Designing a nanobody against a Comamonadaceae transcriptional regulator

This site mixes nonpolar side chains with charged ones across helices and loops. A binder has to cover the greasy patches without stripping water from polar groups that it cannot offer a partner.

The target regulator: MEQALNPGLERAIGVAGGITAFARALKLSSHSVVQQWRINRVPAEHCPSIEGMTGVRCEELRPDVNWAVLRGAPVQEGGVAPGCGTSKEVTHG

The starting nanobody: QVQLQESGGGLVQPGGSLRLSCAASGSISRVLLYGWYRQAPGKQREQVATITYSGTAHYADSVKGRFTISRDNAKNTVYLQMNSLKPEDTAVYYCNALVLLPSGPFLGSWGQGTQVTVSS

Predicted structure:
Amino acid sequence: MEQALNPGLERAIGVAGGITAFARALKLSSHSVVQQWRINRVPAEHCPSIEGMTGVRCEELRPDVNWAVLRGAPVQEGGVAPGCGTSKEVTHG
Amino acid sequence: QVQLQESGGGLVQPGGSLRLSCAASGSISRVLLYGWYRQAPGKQREQVATITYSGTAHYADSVKGRFTISRDNAKNTVYLQMNSLKPEDTAVYYCNALVLLPSGPFLGSWGQGTQVTVSS
Repeated sequence: MEQALNPGLERAIGVAGGITAFARALKLSSHSVVQQWRINRVPAEHCPSIEGMTGVRCEELRPDVNWAVLRGAPVQEGGVAPGCGTSKEVTHG
Repeated sequence: QVQLQESGGGLVQPGGSLRLSCAASGSISRVLLYGWYRQAPGKQREQVATITYSGTAHYADSVKGRFTISRDNAKNTVYLQMNSLKPEDTAVYYCNALVLLPSGPFLGSWGQGTQVTVSS
């Protein structure tokens, strides 16, 4: 099915066991909601739940949203700075 | 930009309870999704619970039945009620927010987190 508008969504539906099972796992009111996502965008707020239950990445479901925060390394613990838990990136450009 | 501030962590005995709060501030039309995540030493950060704008919640299997996520849209605040706490729940807890900006959905940066320690 190479012509699907969102191949990631189709794969996630397959992993869940079909559109009705997929909709039920996401606690949607009916599978017709998912049918709308097939012709429109997957709502961004559902992407983390879809990833959690199917393994299909948020970036595949909604490539227009920057999901890098979910992928970032945890804040480094054990530093000498008093501000434990501070987010930090090290960049050498 | 969006800022997140977690609070409510602490030291608690097994079987005890804690309530975490996370306030989101900044230029926000609405928060599409809040999430609570946790990271124990030497482990990857894991999703604990999420809640959509409409109130639909999802939980990791390890916390289902013990933790409850809720949100107050007027205060841009998400809560995590943690009951029947176990030593395995010991971690730094982080909140996250997917917000709606004029430019579209935007996933905010992590806050500093709040430590939860469950120990005898």

All structures and outcomes here are computed, not measured. Numbering runs sequentially along each chain rather than by an antibody scheme. Each candidate mutates the parent, the best nanobody so far, and only winning mutations are kept. Mutations come in groups, so an outcome belongs to the whole group.

1. Do Leu33→Arg, Thr52→Ala and His58→Arg increase, decrease or preserve predicted binding? Prediction: Decrease it greatly. In the parent, CDR1's Leu33 rests on target Glu45 and Pro48, while in CDR2 Thr52 grazes Glu45 and His58 hydrogen-bonds to the target's Leu26 backbone. The candidate cannot be placed reliably, perhaps because long, charged arginines fit poorly here.

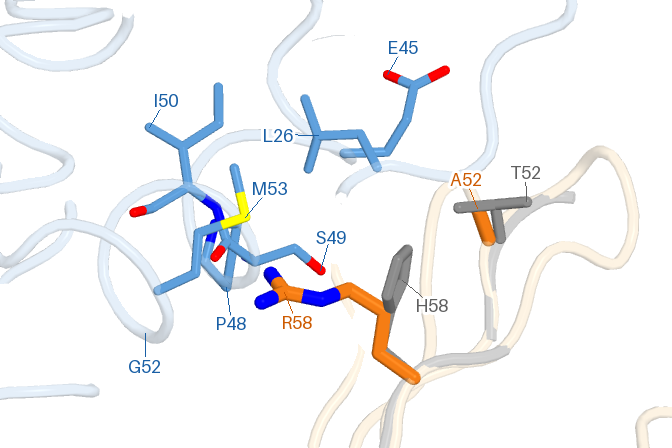
His58→Arg and Thr52→Ala overlaid on the parent's pose near target Leu26, Glu45 and Ser49, with old side chains gray, new ones orange and target residues blue. Each close-up shows one of several predicted models, with close polar atoms joined by dashes; the text follows the consensus of the predictions, so the two can differ.

2. Are Leu98→Ile and Pro105→Glu likely to strengthen binding? Prediction: No, they probably weaken it sharply. Both CDR3 residues cover target Ala44, with Pro105 also meeting Val65. No dependable pose remains; a carboxylate may be unwelcome on this nonpolar patch.

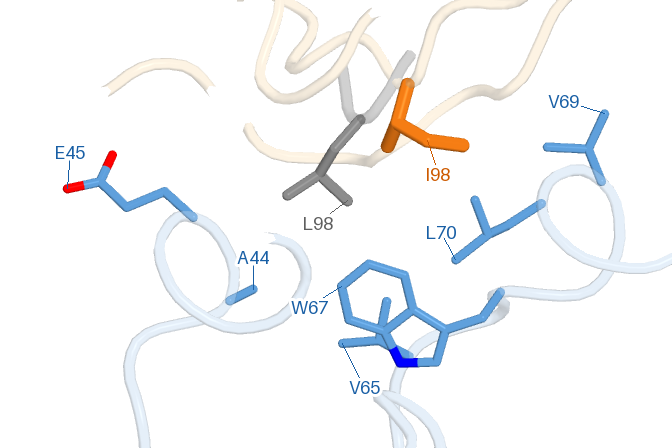
Leu98→Ile near target Ala44, Glu45 and Leu70.

3. Is the Thr56→Gly, Pro105→Ile candidate better, worse or the same as the parent? Prediction: Far worse. Glycine removes the CDR2 side chain lying against target Lys27, and the pose becomes uncertain. Isoleucine keeps position 105 nonpolar, but proline's rigidity may matter too.

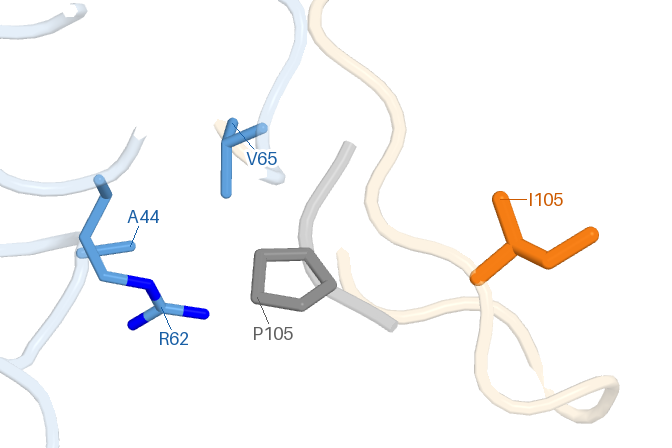
Pro105→Ile overlaid on the parent's pose near target Ala44, Arg62 and Val65.

4. Would Leu32→Ser and Leu107→Lys tighten or loosen the modelled grip? Prediction: Loosen it greatly. CDR1's Leu32 only brushes target Glu45, but CDR3's Leu107 nestles against Trp67, Val69 and Leu70. Burying a charge there would be costly, which may explain the unresolved pose.

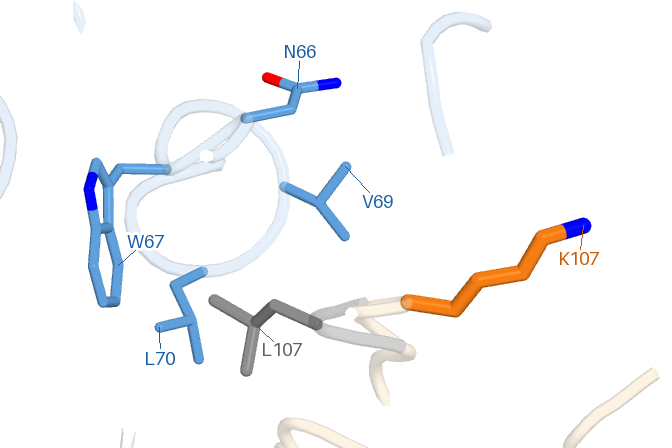
Leu107→Lys near target Trp67, Val69 and Leu70.

5. How do Leu33→Ile and Thr56→Phe affect predicted binding? Prediction: It decreases. The nanobody docks differently: residue 33 keeps target Pro48 but trades Glu45 for Leu70, and residue 56 leaves Lys27 for Ser49. Altered branching or added bulk could force the rearrangement.

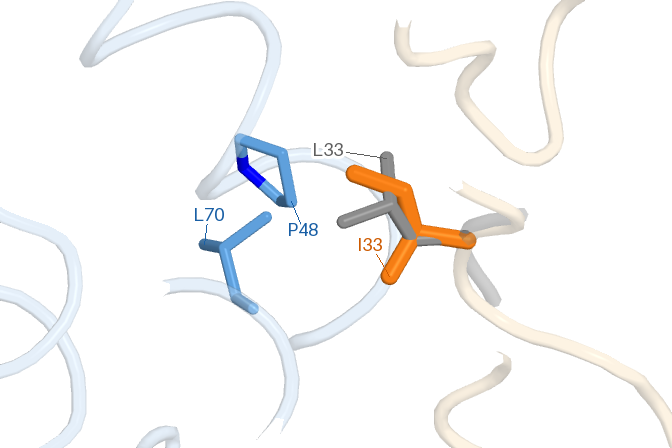
Leu33→Ile near target Pro48 and Leu70, with the parent overlaid on the new pose.

6. Are Thr50→Asn and Gly108→Asn likely to strengthen binding? Prediction: No, they probably weaken it greatly. CDR2's Thr50 skims target Ser49 and CDR3's Gly108 skims Val69. Such light contacts do not explain why no reliable pose emerges.

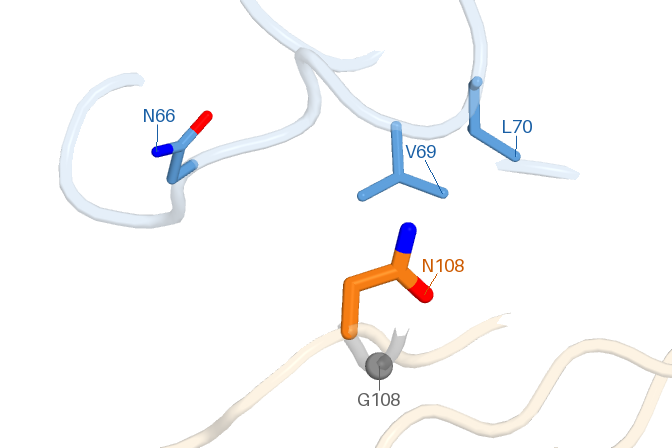
Gly108→Asn overlaid on the parent's pose near target Asn66, Val69 and Leu70.

7. How does the Leu32→Met, Leu33→Gln candidate compare with the parent? Prediction: Far worse. Its placement is uncertain. Both leucines border target Glu45, and a polar amide may be a poor substitute for Leu33 over Pro48's hydrocarbon ring.

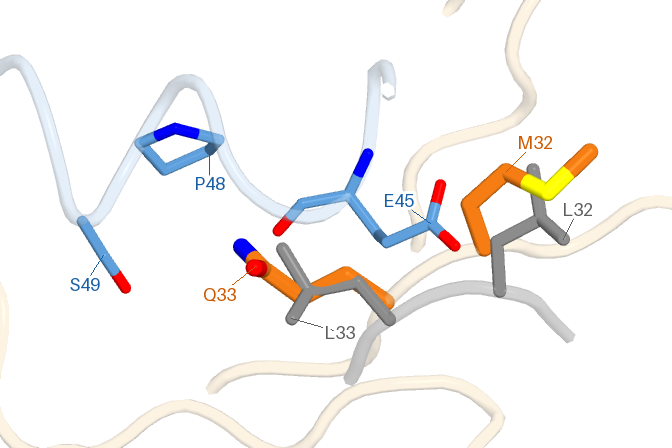
Leu32→Met and Leu33→Gln overlaid on the parent's pose near target Glu45 and Pro48.

8. Would Thr50→Ser and Thr56→Asn tighten or loosen the modelled grip? Prediction: Tighten it. The pose shifts, and where Thr56 leaned on target Lys27, Asn56 hydrogen-bonds to the backbone of Leu26 and Lys27, a plausible source of the gain. Residue 50 still just grazes Ser49. This candidate becomes the parent.

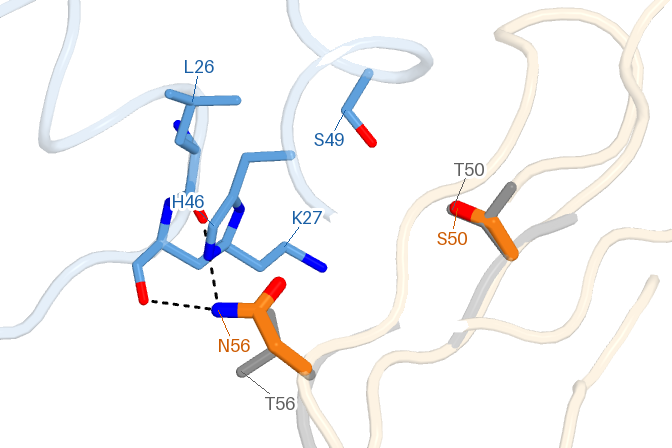
Thr50→Ser and Thr56→Asn near target Leu26, Lys27 and Ser49.

9. Do Leu32→Tyr and Leu98→Phe increase, decrease or preserve predicted binding? Prediction: Decrease it greatly. Both leucines now press on target Glu45, and Leu98 also covers Ala44. Aromatic rings may crowd this helix, leaving no convincing pose.

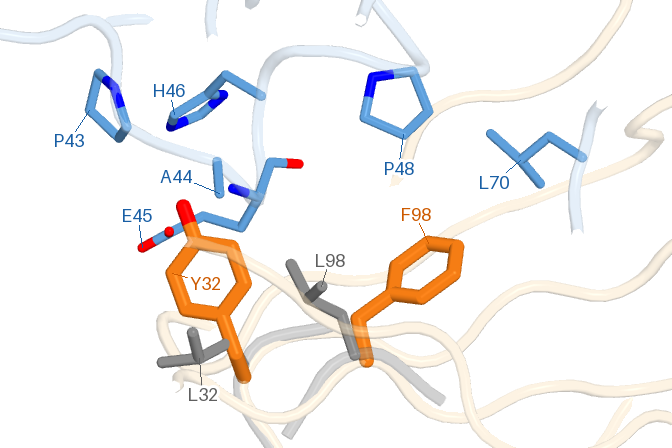
Leu32→Tyr and Leu98→Phe overlaid on the parent's pose near target Ala44 and Glu45.

10. Are Leu32→Phe, Leu33→Asn and Ser109→Asp likely to strengthen binding? Prediction: No, they probably weaken it sharply. The pose is unresolved. Asparagine may give up nonpolar cover of target Pro48, while CDR3 gains a charge where Ser109 brushed Val69.

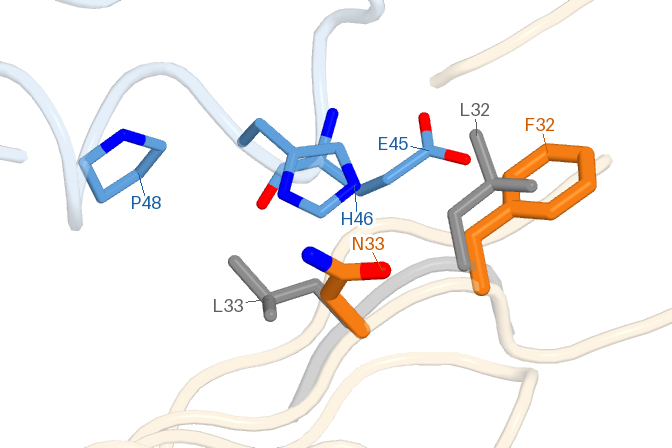
Leu32→Phe and Leu33→Asn overlaid on the parent's pose near target Glu45 and Pro48.

11. Is the Leu33→Tyr, His58→Asp candidate better, worse or the same? Prediction: Far worse. In this parent, His58 hydrogen-bonds to target Ser49 and the Leu26 backbone. Aspartate is shorter and cannot donate to a carbonyl, and tyrosine may overfill the space by Pro48. No trustworthy pose results.

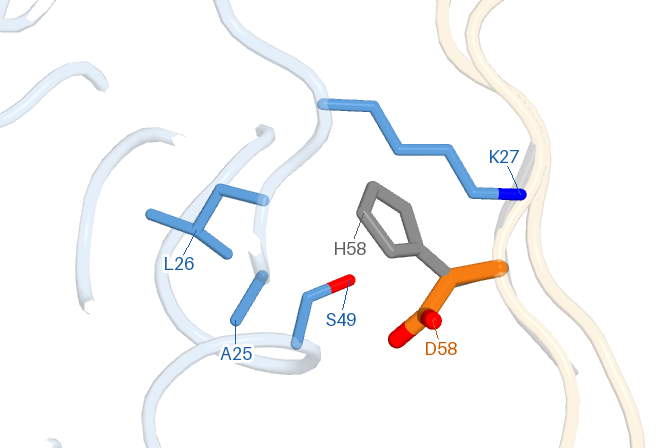
His58→Asp overlaid on the parent's pose near target Leu26, Lys27 and Ser49.

12. Would Leu32→Asn, Leu33→Thr and Asn96→Gly tighten or loosen the modelled grip? Prediction: Loosen it greatly. Smaller, polar residues probably cover target Glu45 and Pro48 less well, and CDR3 loses a side chain skimming Val69 and Leu70. Placement becomes unreliable.

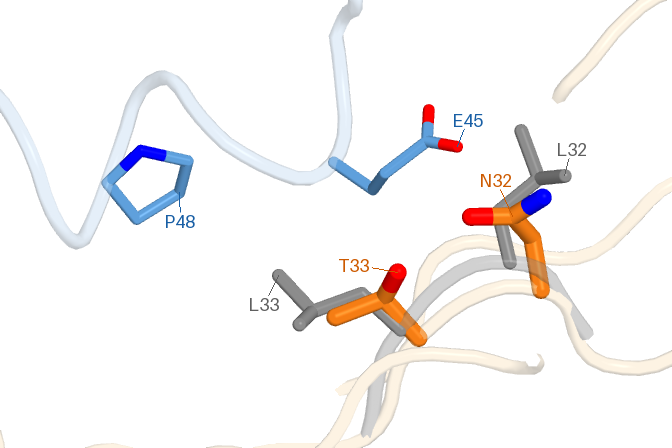
Leu32→Asn and Leu33→Thr overlaid on the parent's pose near target Glu45 and Pro48.

13. How do Ser50→Thr, His58→Tyr and Ser109→Gly affect predicted binding? Prediction: It increases. Tyr58 gives up histidine's hydrogen bonds but lies along target Ser49, Gly52 and Met53, bonding to the Met53 backbone; a flat ring plausibly suits the surface at glycine. Residues 50 and 109 stay marginal. As the pose shifts, binder Phe106 and Leu107 engage target Asn66, and binder Ala57 loses its backbone bond to Lys27. This is the new parent.

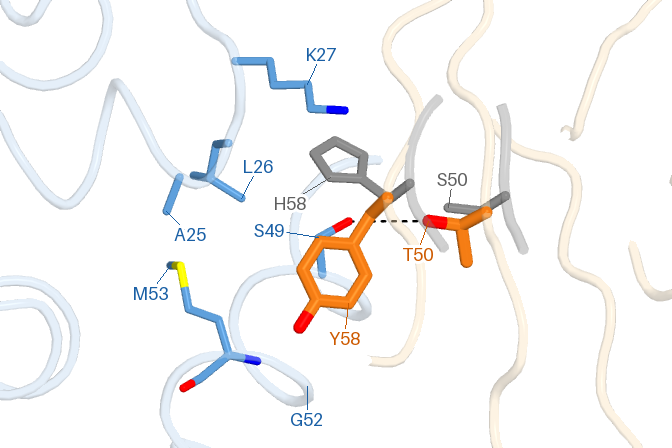
His58→Tyr and Ser50→Thr near target Ser49, Gly52 and Met53.

14. Are Asn56→Leu and Gly108→Tyr likely to strengthen binding? Prediction: Yes, likely. Leu56 exchanges backbone hydrogen bonds for nonpolar contact with target Lys27. Tyr108 lies against Val75 and Glu77, which glycine hardly reached or missed, and hydrogen-bonds to Glu77. Binder Phe106 also gains Gln76 and Glu77, so wider coverage of this loop may explain the gain. Both mutations carry forward.

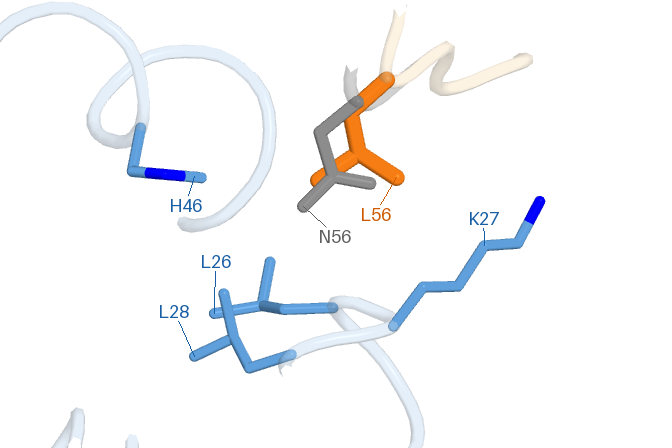
Asn56→Leu near target Leu26, Lys27 and Leu28.

15. How does the Thr50→Asp, Gly109→Ser candidate compare with the parent? Prediction: Far worse. Thr50 grazes target Pro48 and Ser49, and Gly109 grazes Val69 and Val75. Earlier parents tolerate Ser109, so a partly buried aspartate is the likelier, though unproven, cause of the uncertain pose.

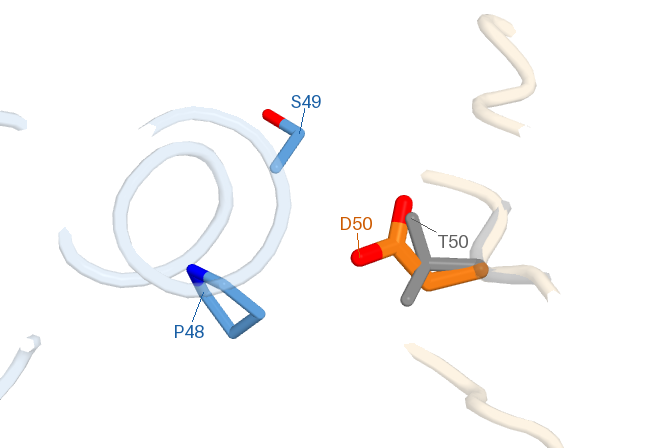
Thr50→Asp overlaid on the parent's pose near target Pro48 and Ser49.

16. Would Ala57→Gly and Phe106→Met tighten or loosen the modelled grip? Prediction: Loosen it greatly. Ala57 only brushes target Lys27, but Phe106 spans Asn66, Val75, Gln76 and Glu77. Neither replacement holds a lasting contact, and the shifted pose costs binder Gln1, Leu107 and Tyr108 contacts too. The ring may brace this region.

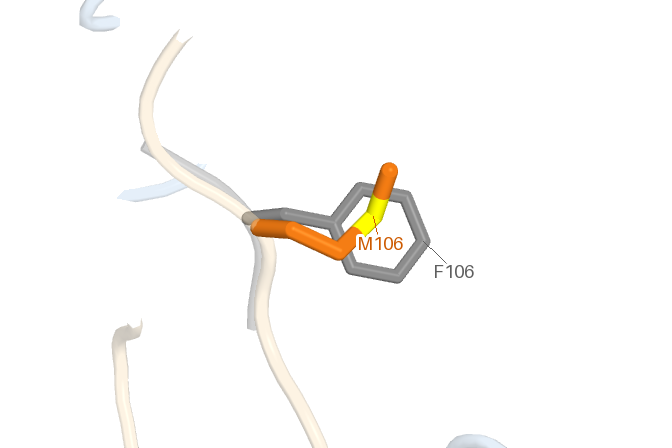
Phe106→Met, with the parent overlaid on the new pose and no target residue close enough to draw.

17. Do Tyr58→Phe, Pro105→Leu and Tyr108→Asp increase, decrease or preserve predicted binding? Prediction: Decrease it greatly. Phenylalanine lacks the hydroxyl for bonding to the target's Gly52 and Met53 backbone, leucine replaces the rigid ring on Ala44, and aspartate could repel Glu77. Any of these might leave the pose undefined.

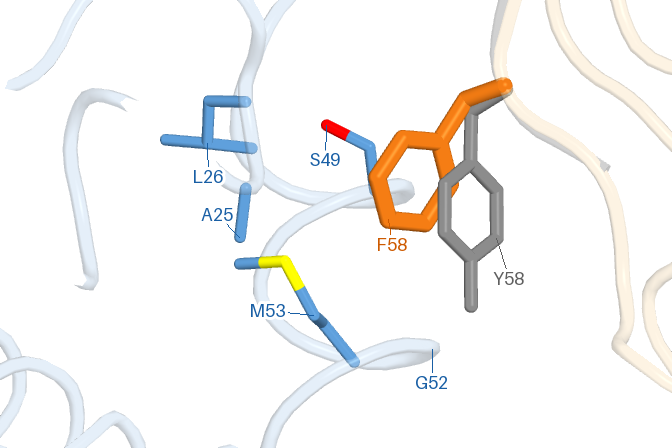
Tyr58→Phe overlaid on the parent's pose near target Ser49, Gly52 and Met53.

18. Are Leu32→Ser and Tyr58→Asn likely to strengthen binding? Prediction: No, they probably weaken it sharply. Residue 32 still skims target Glu45. Asn58 hydrogen-bonds to Ser49 but, probably being too short, misses Gly52 and Met53. The pose shifts, and binder Phe106 loses target Asn66 and Val75, despite small gains at Val65 and Val69.

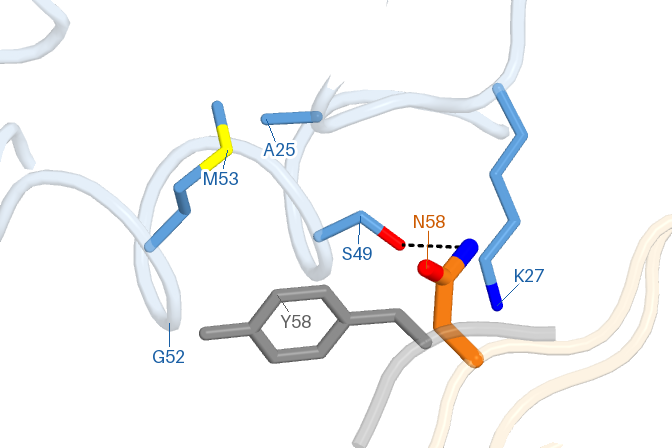
Tyr58→Asn near target Ser49, Gly52 and Met53.

19. Is the Thr52→Tyr, Ser103→Asn candidate better, worse or the same? Prediction: Far worse. Thr52 sits against target Glu45, whereas CDR3's Ser103 has no lasting contact. The candidate cannot be placed reliably, perhaps because tyrosine crowds the helix.

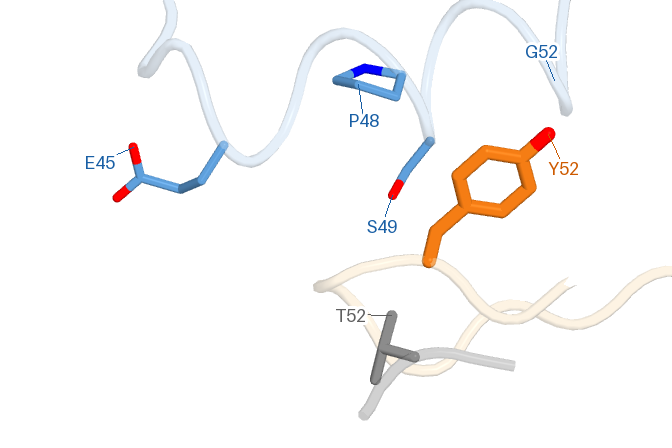
Thr52→Tyr near target Glu45, Pro48 and Ser49.

Candidate 14 is the overall best. It carries Thr56→Leu, His58→Tyr, Gly108→Tyr and Ser109→Gly, and is predicted to bind far better than the starting nanobody, with a confidently modelled interface.

Its sequence: QVQLQESGGGLVQPGGSLRLSCAASGSISRVLLYGWYRQAPGKQREQVATITYSGLAYYADSVKGRFTISRDNAKNTVYLQMNSLKPEDTAVYYCNALVLLPSGPFLYGWGQGTQVTVSS

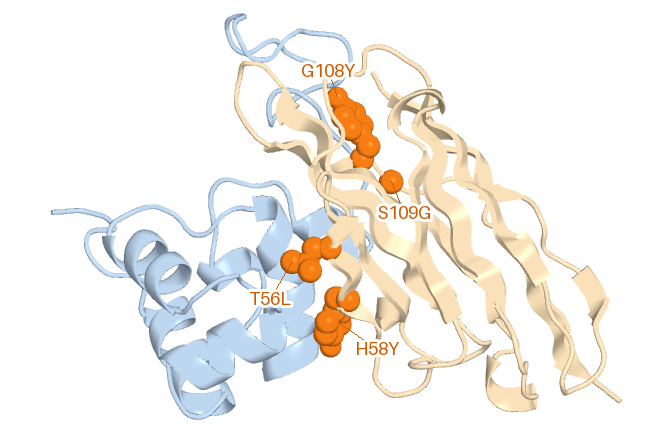
The final complex, target pale blue and binder pale orange, with side chains that differ from the start as orange spheres.

The predictions favor a nonpolar core: binder Leu33, Leu98 and Pro105 over target Ala44, Glu45 and Pro48, and Leu107 against Trp67, Val69 and Leu70, with framework Tyr37 and Trp110 also meeting Leu70. Around it they favor aromatics: Tyr58 along target Ser49, Gly52 and Met53, and Phe106 and Tyr108 on the loop from Val75 to Glu77, with both tyrosines forming hydrogen bonds. Position 56, beside target Lys27, accommodates asparagine or leucine, while positions 50, 52 and 109 stay small.

They disfavor new charges at the interface, extra bulk against the Glu45 helix, and replacing Leu33, Pro105, Phe106 or Tyr58. Because no mutation is tested alone, these preferences remain inferences.